Engineer: The target is an ArsR family transcriptional regulator from Candidatus Bathyarchaeota: MESEHEPGQLEELFGSRSATARILDFMSVFRDYDYNKQDIAENSDVSPRHTATAINKLEKLEIIKKTRTVGVSQMYKFNSENPAAMLLAKFVHELATQECTKLANQEPTNQKIQSLHN

The starting binder is a nanobody, numbered sequentially along its chain: QVQLVESGGGLVQPGGSLRLSCVASGFTIFGYLLNWFRQAPGKEREFVAGVYTYYHVTYYADSVKGRFTVSRDDAKNTVYLQMNSLKPEDTGVYYCKRQRRSSGDVLWGQGTQVTVSS

Predicted starting complex, target first:
Amino acid sequence: MESEHEPGQLEELFGSRSATARILDFMSVFRDYDYNKQDIAENSDVSPRHTATAINKLEKLEIIKKTRTVGVSQMYKFNSENPAAMLLAKFVHELATQECTKLANQEPTNQKIQSLHN
Amino acid sequence: QVQLVESGGGLVQPGGSLRLSCVASGFTIFGYLLNWFRQAPGKEREFVAGVYTYYHVTYYADSVKGRFTVSRDDAKNTVYLQMNSLKPEDTGVYYCKRQRRSSGDVLWGQGTQVTVSS
């Protein structure tokens, strides 16, 4: 089974490979769980150093929060209780909705698209 | 073998309901736009409704808002179209389409016939 994943809305807006944008996109989408730094880095495709820097910034802004310690690992979660964080999540969702609606309404008249048959 | 297979079409009276299924094979639906289109006799194919599975963003043509609902079951790799309050103008062949946000690379299913008639 193959899957291809494209940059999220925040990465599109703020810059290709932006560590903060990738981490915000990941954590705002998957906000029901907490994660350690390694989990965040892996799921966002961001280096450990850039992940640590982004986490510090986002925590200072209370967009993400510390939750618990598991062994020696600090866990972090998107701060759904912060109205600014939730407005960011809604902003991302609205951008995605608008883009998808535009793409769907721009159905090509080109006949190159075919059904795949084996 | 990458394909989409629609099912669930049939003959239904005005005001009735149908649920269409679009089963994906050879790829995972997560991360794609999965859109429903329809083509009535003598008309061009038109967008109906869709979902962007990364953000779980659903979007609808004005003509079906409030009557149709898109949902998904990732475990079954399937997208659904729940069609309520069906009207004769909803008659047509319904197609499932996979696409990426940034690519013209699209995949169509073979379609399923929906007929709304008294």

Where do they meet?

Analyst: The site includes the target's helical stretch from V92 to A104, a nearby patch around D25, V29 and F30, and the acidic N-terminal segment containing E6. Every structure here is modeled, so each effect on binding is a prediction, not a measurement.

Engineer: Each candidate is compared with the parent, the best design so far. How does L33W, in CDR1, rank?

Analyst: Below the parent, by prediction. Leucine only grazes the target's L103, while tryptophan reaches E6, E99 and L103. But the pose shifts, and despite gains elsewhere, binder S102 loses its backbone hydrogen bond to target E6, and binder Y55 and V57 lose some packing. The ring may be too bulky.

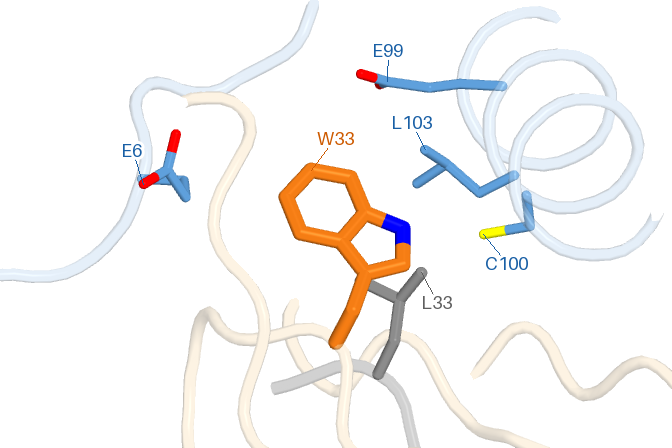
L33W beside target E6, E99, C100 and L103, with the old side chain gray, the new one orange and target residues blue. Dashes in these pictures mark polar contacts in a single prediction; the text goes by what most predictions agree on, which may be fewer bonds.

Engineer: After Y59R/S102Y, how well does it bind?

Analyst: Probably far less well, and no reliable pose emerges. In the parent, Y59 in CDR2 rests against the target's C100 and A104, while S102 in CDR3 hydrogen-bonds to target E6 through both backbone and side chain. Either mutation could be responsible.

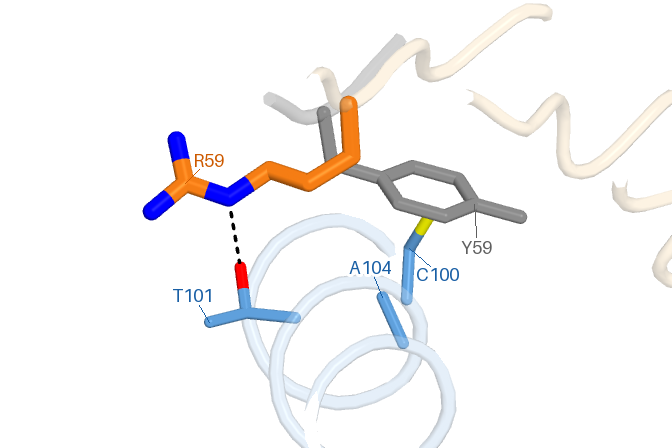
Y59R with target C100, T101 and A104.

Engineer: Does G31R/Y54G help or harm?

Analyst: It is predicted to harm badly, leaving the binder's placement uncertain. G31 in CDR1 has no steady contact, whereas Y54 in CDR2 covers the target's V29. Glycine removes that cover and may loosen the loop, but the added arginine could also be at fault.

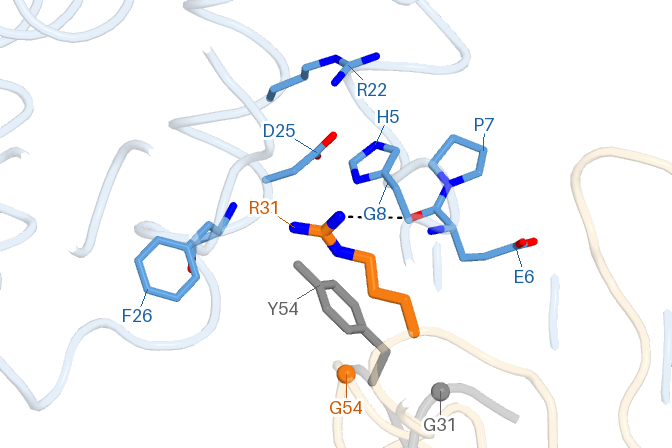
Y54G and G31R near target H5 to G8, R22, D25 and F26.

Engineer: Where does N35M/V57I rank?

Analyst: Far below the parent in the prediction, with no dependable pose. N35, at the end of CDR1, makes no lasting contact. V57 in CDR2 nestles against the target's H93, A96 and T97, where an extra carbon might not fit, though the two mutations cannot be separated.

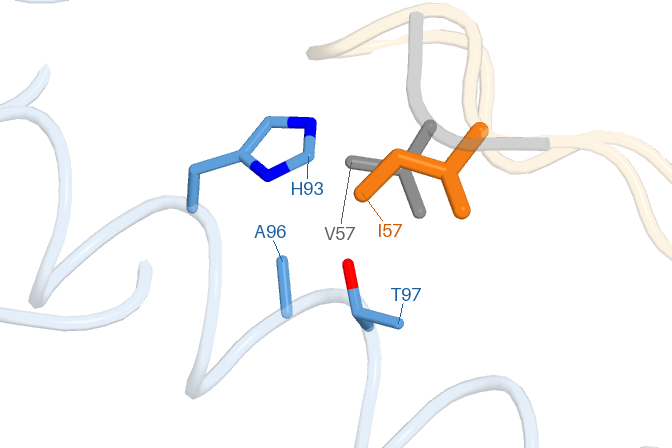
V57I with target H93, A96 and T97.

Engineer: How well does it bind after H56N?

Analyst: Probably about as well as before. The pose shifts, but either side chain at this CDR2 position only brushes the target's H93, so little seems to depend on it. The parent stays.

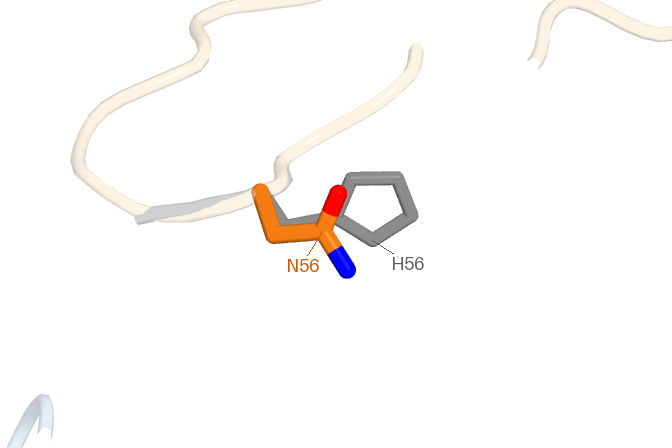
H56N, with no target residue close enough to be drawn.

Engineer: Tell me plainly whether G31T helps or harms.

Analyst: Neither, by prediction. Threonine adds a faint touch on the target's E6. As the pose shifts, binder Y32, Y52 and R100 gain contacts, but R101 loses its salt bridge to target E99. Those changes may cancel, and glycine stays.

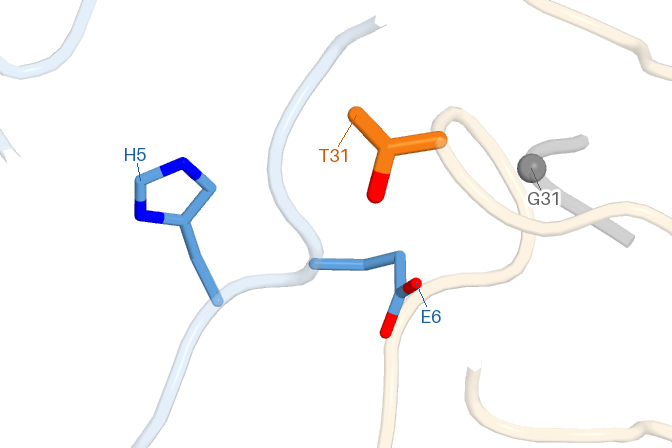
G31T near target H5 and E6.

Engineer: How does Y55T compare with the parent?

Analyst: It is predicted to fall far below, with no trustworthy pose. This CDR2 tyrosine lies against the target's Q9, D25, V29, V92 and A96, and hydrogen-bonds to D25 and the backbone of Q9. Threonine keeps a hydroxyl but presumably lacks the reach to make those bonds and the ring to fill the space.

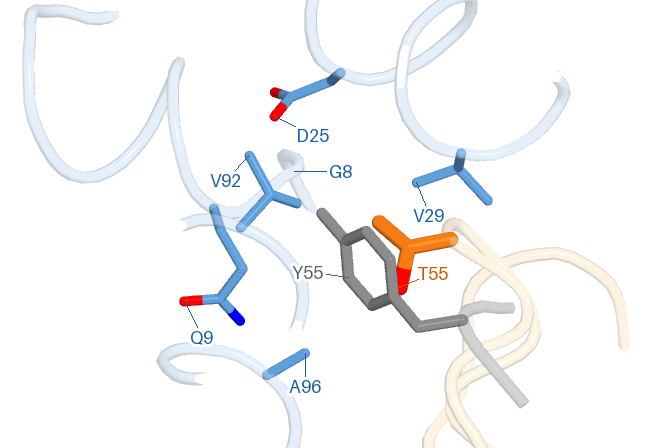
Y55T among target G8, Q9, D25, V29, V92 and A96.

Engineer: And binding after Y59R alone?

Analyst: Probably far weaker, again without a reliable pose. So this mutation is enough to account for the earlier Y59R/S102Y result, and S102Y remains unjudged. The target's C100 and A104 offer a small nonpolar surface, which likely suits a tyrosine ring much better than a charged guanidinium.

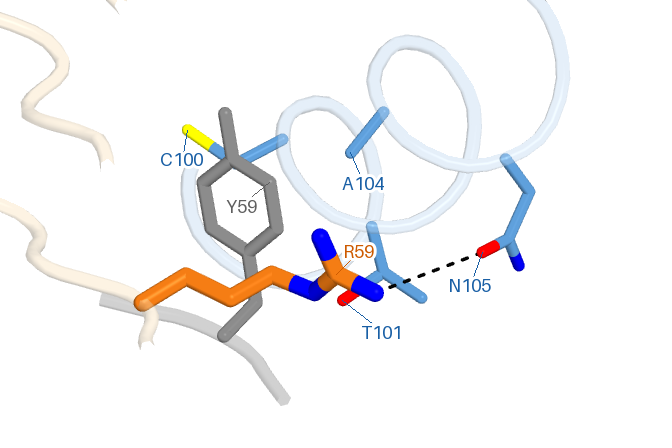
Y59R with target C100, T101, A104 and N105.

Engineer: Is F30L, in CDR1, a help or a harm?

Analyst: Neither, really, in the model. The binder's F30 leans on the target's own F30, and leucine hardly reaches it. The pose shifts and binder K97 loses its salt bridge to target E107, so neither contact looks essential. The parent is unchanged.

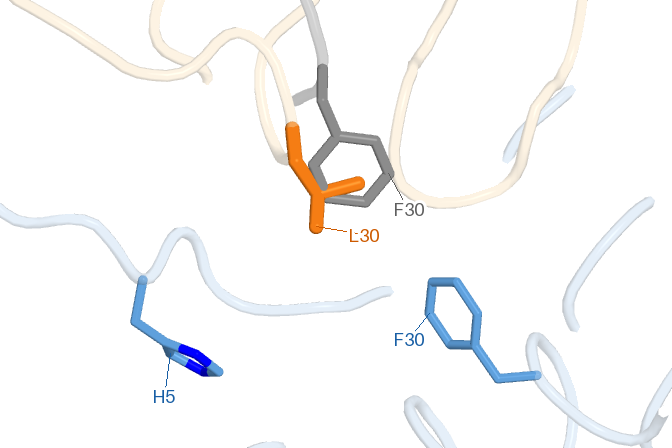
Binder F30L near target H5 and F30.

Engineer: Where does F30I/L33I rank?

Analyst: Above the parent in predicted binding, and both mutations carry forward. Binder I30 has no steady contact, but I33 now sits against the target's E99, C100 and L103, where leucine only skimmed L103. Binder Y32 gains packing with target E6, and Y52 a hydrogen bond to target Q9, while Y55, V57 and K97 give up some contacts. Isoleucine's branching may fit the helix better at position 33, though neither mutation is tested alone.

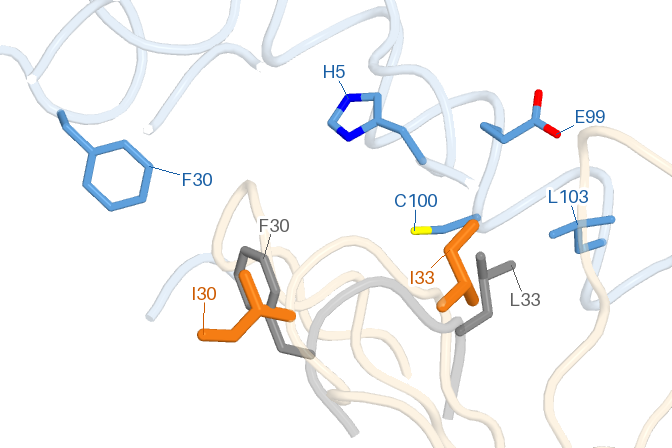
L33I and F30I with target H5, F30, E99, C100 and L103.

Engineer: How well does this new parent bind after I33W?

Analyst: Probably far less well. Tryptophan keeps the target's E99 and L103 but trades C100 for E6. The pose shifts, undoing the contacts that binder Y32 and Y52 just gained. Tryptophan now trails both leucine and isoleucine here, which suggests room for only a compact side chain.

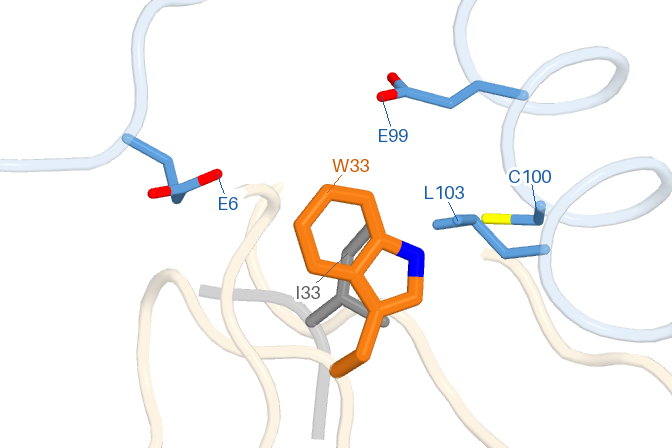
I33W with target E6, E99, C100 and L103.

Engineer: Plainly, does V57L help or harm?

Analyst: The prediction is severe harm, with no convincing pose. In this parent, valine fits against the target's H93, T97 and C100. Leucine is also hydrophobic, but longer and branched farther out, so shape seems to matter. That agrees with N35M/V57I without proving isoleucine was the cause there.

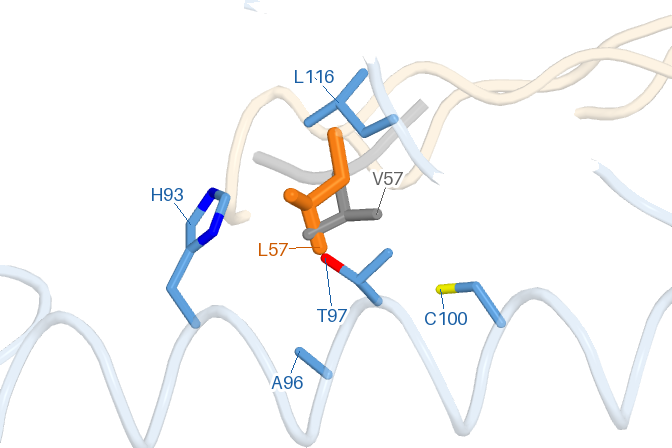
V57L with target H93, A96, T97, C100 and L116.

Engineer: How should S102A be ranked?

Analyst: Level with the parent, as modeled. Alanine loses the side-chain hydrogen bond to the target's E6 but keeps the backbone one, and binder R100 loses its salt bridge to that glutamate. The hydroxyl appears dispensable, though serine stays.

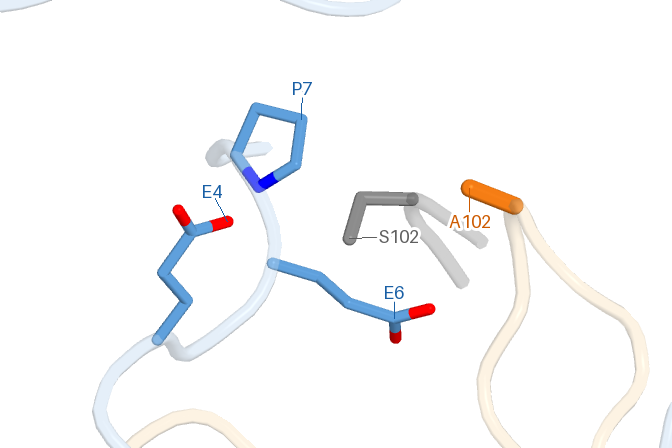
S102A near target E4, E6 and P7.

Engineer: What is binding like after Q99Y, in CDR3?

Analyst: Probably better than before, and this candidate becomes the parent. Glutamine only glances off the target's L103 and Q106, whereas tyrosine settles against L103. A broad ring on a leucine plausibly buries more nonpolar surface, enough to outweigh binder V57 losing target T97 and binder R101 losing a salt bridge to target E6.

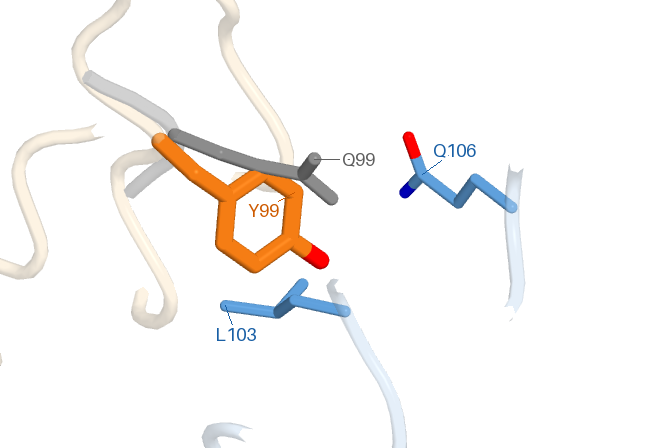
Q99Y with target L103 and Q106.

Engineer: Does F27W, in CDR1, help or harm?

Analyst: Neither is expected. Phenylalanine lightly touches the target's M1 and E2, and tryptophan just E2. The pose shifts and binder I33 firms up against target E99, but the larger ring finds little to hold at the chain's tip. The mutation is not kept.

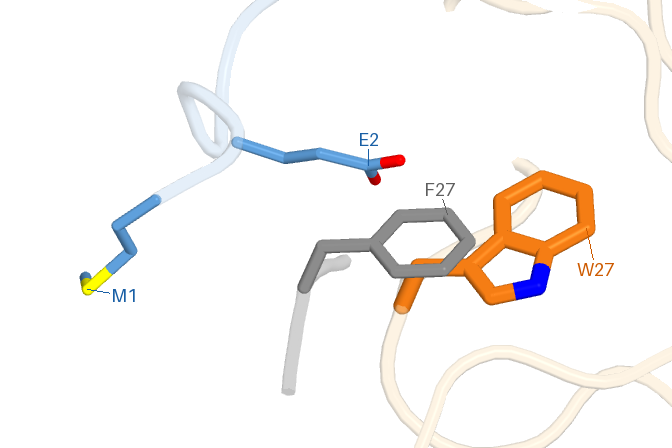
F27W near target M1 and E2.

Engineer: Where does Y59L rank?

Analyst: Above the parent, by prediction, so it is kept. Tyrosine contacts the target's C100, A104 and I113, while leucine contacts C100 and T101. In the shifted pose, binder I33 gains packing with target E99 and C100, and framework R45 with target P108, although binder R101 loses its salt bridge to E99. Given the arginine result, this position seems to want an uncharged, hydrophobic side chain, and a smaller one may seat the binder more snugly.

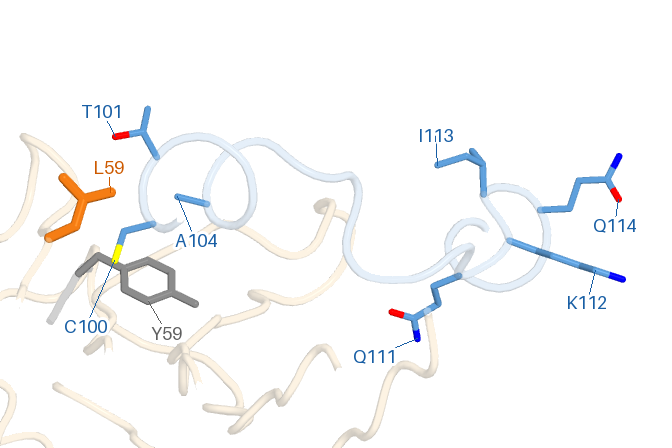
Y59L with target C100, T101, A104 and Q111 to Q114.

Engineer: Which design is best overall?

Analyst: The one carrying F30I/L33I/Y59L/Q99Y, predicted to bind far better than the start, with a confidently modeled interface: QVQLVESGGGLVQPGGSLRLSCVASGFTIIGYILNWFRQAPGKEREFVAGVYTYYHVTLYADSVKGRFTVSRDDAKNTVYLQMNSLKPEDTGVYYCKRYRRSSGDVLWGQGTQVTVSS

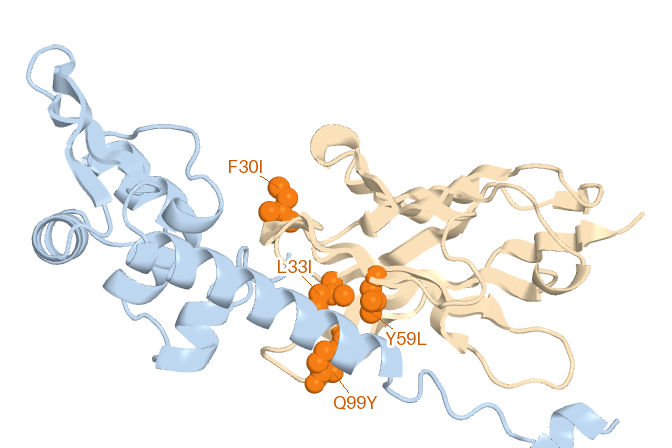
The whole final complex, target pale blue and binder pale orange, with side chains that differ from the start as orange spheres.

Engineer: So what does this target want from a binder?

Analyst: The predictions favor close-fitting hydrophobic side chains along its helix from H93 to A104. On the binder, that means isoleucine at 33, valine at 57 and leucine at 59, all around target C100, plus tyrosine at 99 against target L103. They favor keeping binder Y55, which combines packing with hydrogen bonds to target Q9 and D25. Binder Y52 and Y54 add aromatic contacts beside it, though neither is tested alone.

The target's acidic N-terminal region pairs with CDR3 in the final model: binder R98, R100 and R101 form salt bridges among target E2, E6 and E12, and the loop's backbone hydrogen-bonds to E6. Individual salt bridges come and go, even as predicted binding improves. Binder positions 27, 30, 31, 56 and 102 tolerate the single mutations tried. The predictions argue against tryptophan at 33, threonine at 55, leucine at 57 and arginine at 59.